Mutating a nanobody against a DUF1540 protein

The target is a DUF1540 domain-containing protein from Candidatus Firestonebacteria.

Target sequence, possibly a single domain: MIRKEKSQDRCKDLAGSIVKACKVESCSFNRNSRCHALAITIGDGSRPRCDTFVQEKAEGGIETETVVGACKVASCGHNKNLICKANFIDIIFRNKYPHCNTFQTKYLLKV

Starting nanobody, numbered sequentially: QVQLVESGGGLVQPGRSLRLSCAASGYTISNHVSAWYRQAPGKQRELVASITEVGLTRYADSVKGRFTISRDNGKNTVYLQMNSLKPEDTAVYYCNVNNGRYWGQGTQVTVSS

Structure prediction before any mutation:
């Protein structure tokens, strides 16, 4: 049996989904429409919202490429066992909440 | 009140191993990213390793294959196993939980021949 280490030099095998942009500029982790958390959690109950969102006066975060650390939204078609499988996600401000704009329901429209 | 307490640092010879622990109280770490950072004198603090809520790990290139981050949610504790230590690993090591929100006091690791 061939060990998987030979094929594991691909960057996407080592990283979770990347947070490409975040439009929620009121978040303490946001600078210039980019998140500075090390990793975020998607899911506020069943809703596809960023649960890492913080509105504090002090600037937060770390200089890094932000990844999706976990997604708790079971209804999202990109979610496989708490791991986001999208190539990337964007966060937007919708109805006063930081919404995952990459969310795609597993449910198909039925006629 | 939240407290992160690091332990396990010390003075060791090159090639030896140390295991760092970061025990959290007042805060449950299982739903947050945990990380180890280090800072050597005169240098910027750097990410050494991180572990996400779902167990995905990342490592600095300089420690890959030698260091292992792990978490025991039942003990509310994050670990860093450091094998094959080198003098360039000498630094203060800091535990971080929740994207820079909570930091430990740091524990000194000194690797000298």
């Amino acid at each position: 049996m061939i060990r998987k280490e030979k094929s594991q030099d691909r960057c996407k095998d080592l990283a979770g989904s990347i947070v490409k942009a975040c439009k929620v500029e009121s978040c303490s982790f946001n600078r210039n429409s980019r998140c500075h958390a090390l990793a975020i959690t998607i899911g506020d109950g069943s809703r596809p919202r960023c649960d890492t969102f913080v509105q504090e006066k002090a600037e937060g975060g770390i200089e890094t490429e932000t990844v999706v650390g976990a997604c708790k939204v079971a209804s999202c078609g990109h979610n496989k066992n708490l791991i986001c499988k999208a190539n990337f996600i964007d966060i937007i401000f919708r109805n006063k909440y930081p919404h995952c704009n990459t969310f795609q329901t597993k449910y198909l429209l039925k006629v | 009140q939240v407290q992160l307490v690091e332990s396990g640092g010390g003075l060791v010879q090159p090639g030896r191993s140390l295991r760092l622990s970061c025990a959290a109280s007042g805060y449950t770490i299982s739903n947050h990213v945990s990380a180890w950072y280090r800072q050597a004198p005169g240098k910027q603090r750097e990410l050494v390793a991180s572990i996400t809520e779902v167990g995905l790990t990342r490592y600095a290139d300089s420690v890959k294959g030698r260091f292992t981050i792990s978490r025991d949610n039942g003990k509310n504790t994050v670990y860093l196993q450091m094998n094959s230590l080198k003098p360039e690993d000498t630094a203060v090591y800091y535990c971080n939980v929740n994207n820079g929100r909570y930091w430990g006091q740091g524990t000194q690791v000194t690797v000298s021949s």

All structures and binding outcomes here are predicted, not measured.

The first mutant changes valine 33 to isoleucine and asparagine 99 to tyrosine, and shows much poorer predicted binding. Originally, Val33 in CDR1 rests on target Leu38 and Ala39, while Asn99 in CDR3 hydrogen-bonds to their backbone. The mutant has no reliable placement, perhaps because larger side chains crowd this segment.

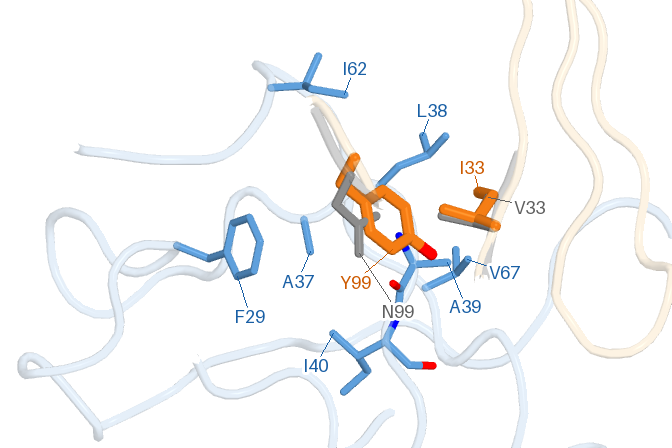
Mutations to Ile33 and Tyr99 are overlaid on the earlier pose near target Leu38 and Ala39, with old side chains gray, new ones orange and target residues blue. These views use one predicted model apiece and draw its polar contacts as dashes; the discussion ignores those that don't recur across predictions.

From what the model says, changing asparagine 31 to glutamate, valine 33 to threonine and asparagine 99 to tyrosine likely diminishes binding greatly. Asn31 only grazes target Thr41 beforehand, and again no dependable pose emerges. The shared Tyr99 is a suspect, since a phenol cannot reproduce an amide's hydrogen bonding.

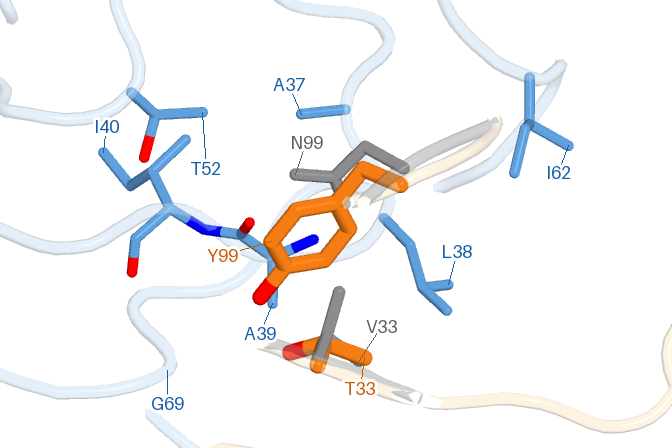
Mutations to Thr33 and Tyr99 are overlaid on the earlier pose near target Ala37, Leu38 and Ala39.

Changing glutamate 53 to leucine in CDR2 renders the binder stickier in the prediction. Glu53 hydrogen-bonds to target Thr41 and touches Ala70; leucine packs against both, and binder Thr52 gains a hydrogen bond to the backbone of target Gly69. Nonpolar packing may suit this spot better than a partly buried charge. This mutant becomes the running best.

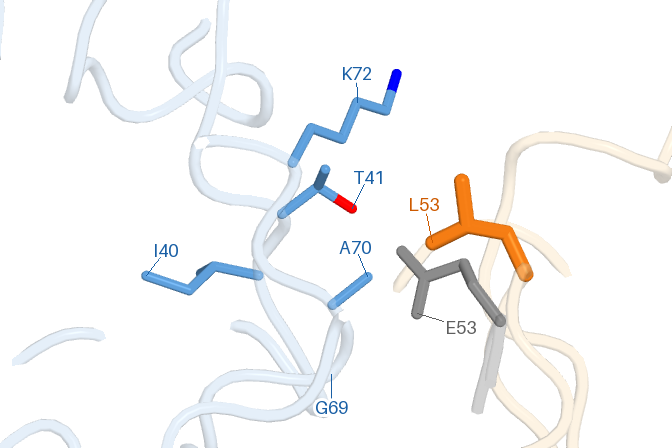
The mutation to Leu53 is shown with target Thr41, Gly69 and Ala70.

The variant with threonine 57 to leucine and tyrosine 59 to phenylalanine shows better predicted binding. Neither original residue touches the target steadily, and afterward Leu57 merely brushes target Leu14 and Ala15. The binder shifts, its Arg58 gaining a hydrogen bond to target Thr64 while its Leu56 leaves target Leu14. The benefit may therefore be indirect. Both mutations join the running best.

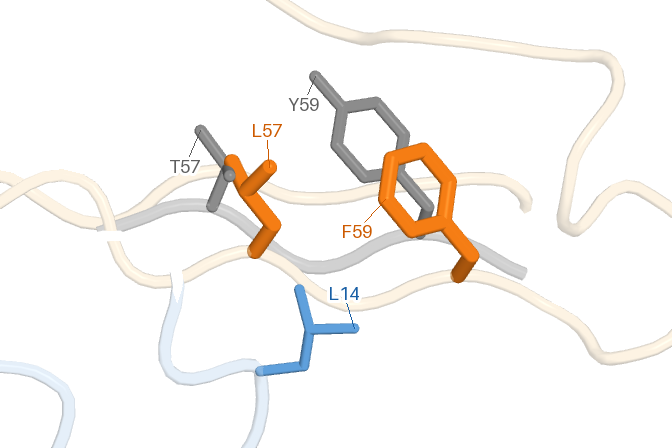
Mutations to Leu57 and Phe59 are shown with target Leu14.

According to the model, leucine 53 to isoleucine, valine 54 to proline and leucine 56 to valine together likely weaken binding sharply. Pro54 preserves contact with target Ala70 and Leu82, but Ile53 scarcely reaches target Thr41, and Val56 loosens the packing on target Gly69 and Ile83. The pose moves and binder Thr52 loses its hydrogen bond. These beta-branched replacements may lack leucine's reach.

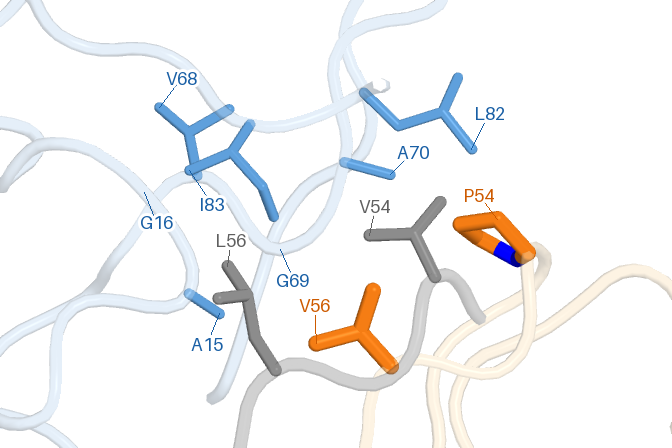
Mutations to Pro54 and Val56 are shown with target Gly69, Ala70, Leu82 and Ile83.

Changing asparagine 31 to isoleucine and arginine 58 to lysine leaves the binder less sticky in the prediction. Position 31 stays out of steady contact, and lysine retains arginine's hydrogen bonds to target Thr64 and the Glu65 backbone. The pose shifts and binder Ser50 meets target Leu38, but these contacts do not explain the decline.

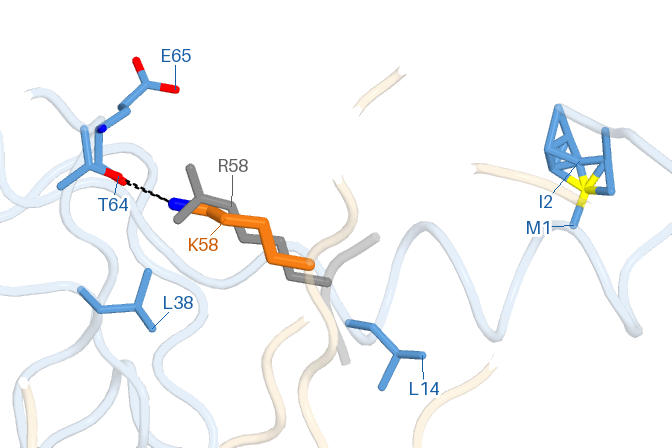
The mutation to Lys58 is shown with target Thr64 and Glu65.

The variant combining asparagine 31 to isoleucine with leucine 56 to glycine shows far poorer predicted binding. Ile31 again finds no steady partner. Glycine gives up leucine's packing on target Gly69 and Ile83, and the displaced binder loses the hydrogen bond from its Thr52. Removing this nonpolar side chain plausibly unsettles CDR2.

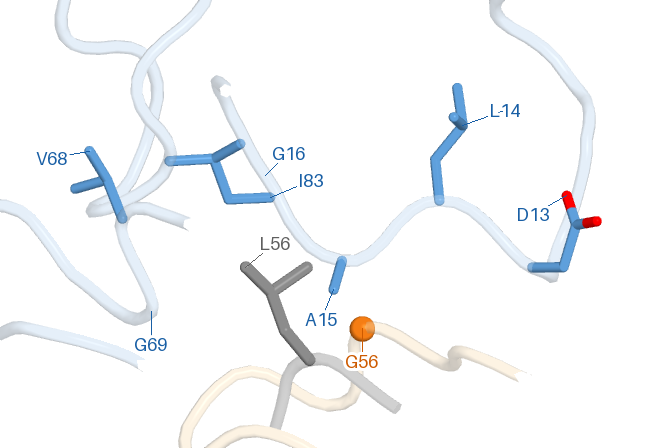
The mutation to Gly56 is shown with target Leu14, Ala15, Gly69 and Ile83.

The model suggests that leucine 56 to lysine alone likely diminishes binding severely. No reliable pose remains. Lysine is long enough, but its charge is presumably unwelcome against target Gly69 and Ile83. Together with the valine and glycine mutants, this points to a need for nonpolar bulk.

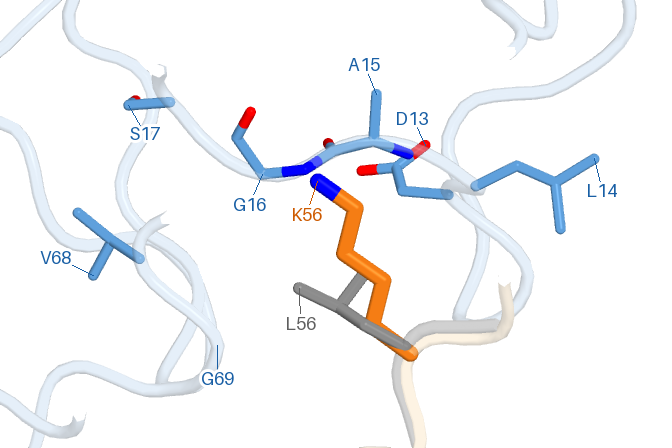
The mutation to Lys56 is overlaid on the earlier pose near target Leu14, Ala15 and Gly69.

Changing histidine 32 to tyrosine and leucine 56 to glycine makes the binder much less sticky in the prediction. His32 has no steady contact to lose, whereas Leu56 does. The mutant cannot be placed with confidence, so the effect of tyrosine is unclear.

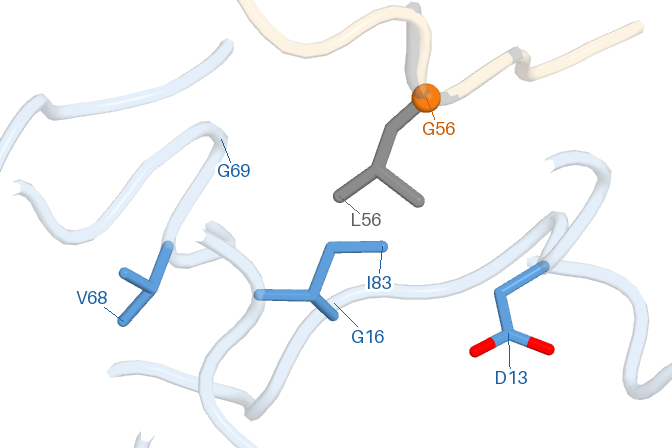
The mutation to Gly56 is overlaid on the earlier pose near target Gly69 and Ile83.

The variant carrying only histidine 32 to tyrosine shows far poorer predicted binding. The binder moves, and the new ring just grazes target Asn101. In this background, the larger side chain apparently disturbs the pose without finding a useful partner.

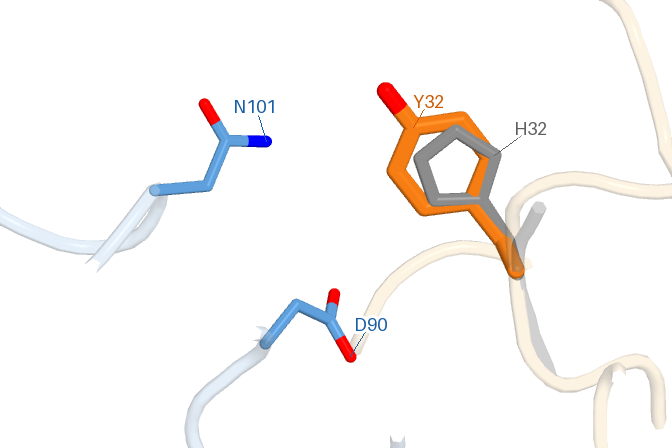
The mutation to Tyr32 is shown near target Asp90 and Asn101, with the old binder overlaid on the new pose.

From what the model says, combining asparagine 31 to isoleucine, histidine 32 to tyrosine and threonine 52 to isoleucine likely enhances binding. In a shifted pose, previously idle CDR1 positions engage. Ile31 packs on target Ala70 and Lys72, and its backbone hydrogen-bonds to target Thr41. Tyr32 lies against that threonine and hydrogen-bonds to target Asp51. Ile52 trades threonine's hydrogen bond for packing on target Ala15, still touching Gly69. Binder Leu53 and Val54 leave target Ala70 and gain Leu82 and Ile83, respectively. Since Tyr32 alone fares badly, the mutations appear to cooperate. All three enter the running best.

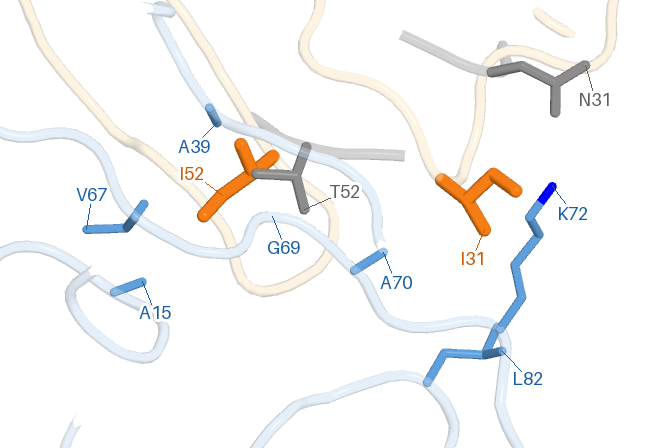
Mutations to Ile31 and Ile52 are shown with target Ala15, Gly69, Ala70 and Lys72.

Reverting isoleucine 52 to threonine and phenylalanine 59 to tyrosine renders the binder far less sticky in the prediction. Thr52 recovers its hydrogen bond to target Gly69 but leaves Ala15, and Tyr59 loses phenylalanine's contact with target Gln8. The pose changes and binder Ile31 loses its contacts, suggesting that CDR2 helps position CDR1.

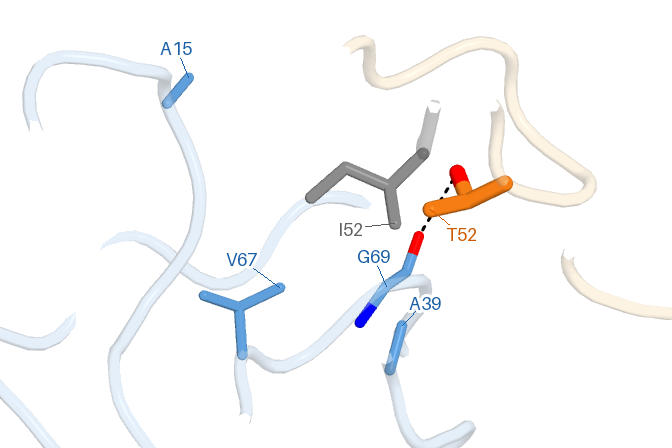
The mutation to Thr52 is shown with target Ala15 and Gly69.

The variant with phenylalanine 59 to leucine and glycine 100 to phenylalanine shows poorer predicted binding. Leu59 no longer reaches target Gln8. Where glycine only brushes target Glu59, Phe100 packs on target Phe29 and Glu59 through Gly61. Added contact does not ensure improvement, perhaps because CDR3 needs glycine's flexibility.

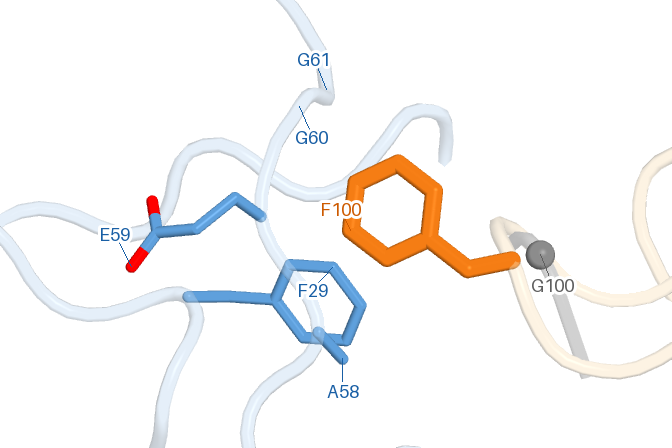
The mutation to Phe100 is shown with target Phe29, Glu59, Gly60 and Gly61.

By the model's account, isoleucine 31 to tyrosine with tyrosine 32 to lysine likely reduces binding greatly. As the pose shifts, Tyr31 keeps the backbone hydrogen bond but exchanges target Ala70 for Leu82. Lys32 hardly touches target Thr41 and Asp51, despite the aspartate's opposite charge. A flexible chain may be a poor substitute for a ring that both packs and hydrogen-bonds.

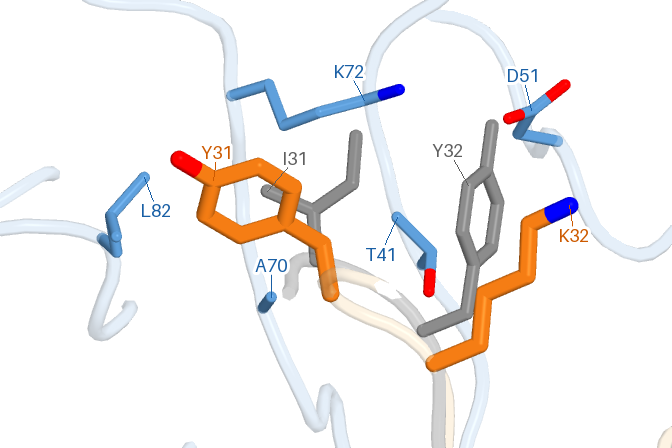
Mutations to Tyr31 and Lys32 are shown with target Thr41, Asp51, Lys72 and Leu82.

Changing isoleucine 31 to leucine, leucine 57 to valine and asparagine 99 to tyrosine makes the binder much less sticky in the prediction. No trustworthy pose results. The first two mutations are conservative, so suspicion again falls on losing Asn99's hydrogen bonds to the target backbone, although that mutation is never isolated.

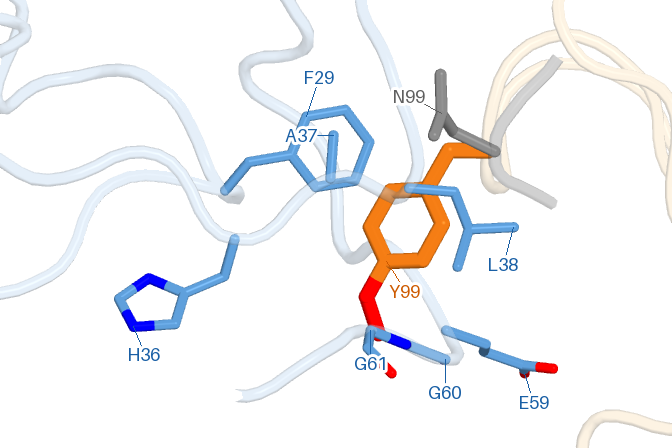
The mutation to Tyr99 is shown with target Phe29, Ala37 and Leu38.

The variant with isoleucine 31 to lysine, tyrosine 32 to glutamine and alanine 35 to histidine shows far poorer predicted binding. Its placement is uncertain. Lys31 could be repelled by target Lys72, Gln32 lacks the ring that covers target Thr41, and His35 might crowd target Leu38, which alanine only skims.

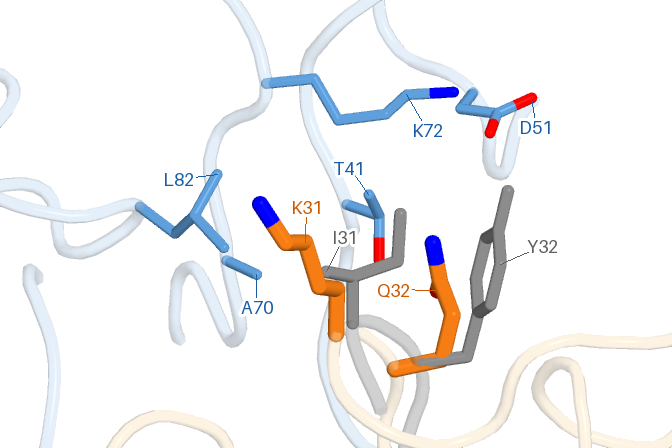
Mutations to Lys31 and Gln32 are overlaid on the earlier pose near target Thr41, Asp51 and Lys72.

From what the model says, valine 33 to proline with phenylalanine 59 to leucine likely has little effect on binding. Compact, nonpolar proline packs on target Leu38 and Ala39 as valine does, while Leu59 loses target Gln8. That contact seems dispensable, which casts suspicion on Thr52 and Phe100 in the earlier pairings with position 59. The running best stands.

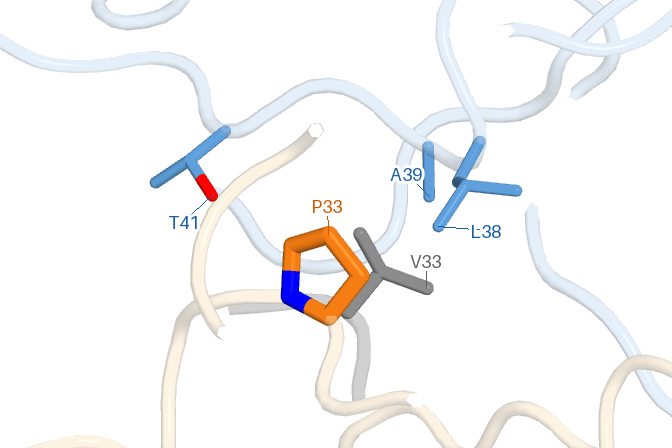
The mutation to Pro33 is shown with target Leu38, Ala39 and Thr41.

The best design overall carries Ile31, Tyr32, Ile52, Leu53, Leu57 and Phe59. It has a confidently modelled interface and is predicted to bind far better than the starting nanobody.

Final sequence: QVQLVESGGGLVQPGRSLRLSCAASGYTISIYVSAWYRQAPGKQRELVASIILVGLLRFADSVKGRFTISRDNGKNTVYLQMNSLKPEDTAVYYCNVNNGRYWGQGTQVTVSS

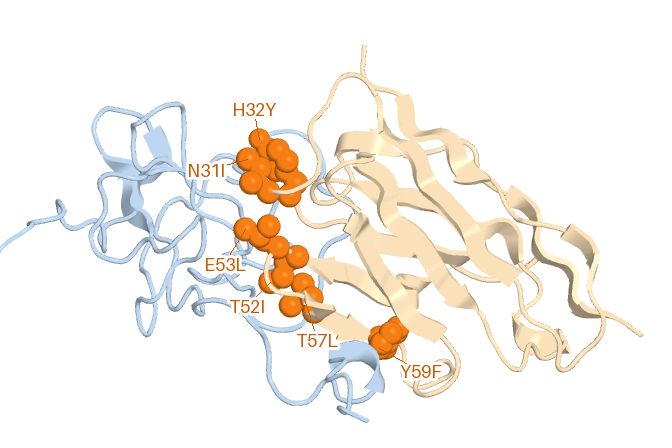
The final complex shows the target in pale blue, the binder in pale orange and side chains differing from the start as orange spheres.

Against this target, the predictions favor nonpolar packing supported by well-placed hydrogen bonds. In CDR1, they favor Ile31 against target Ala70 and Lys72, and Tyr32 at target Thr41 and Asp51, both in combination with binder Ile52. Target Leu38 and Ala39 suit a compact valine or proline at binder position 33 and the amide of binder Asn99 along their backbone, with framework Tyr37 and Leu47 also covering Leu38.

In CDR2, the predictions favor hydrophobic Ile52, Leu53, Val54 and Leu56, which together cover target Cys11, Ala15, Gly69, Leu82 and Ile83, with binder Arg58 hydrogen-bonding to target Thr64. They disfavor charging binder position 56 and, less certainly because the mutations come in groups, shortening it, placing lysine at 31 or 32, or introducing aromatic bulk at 99 or 100.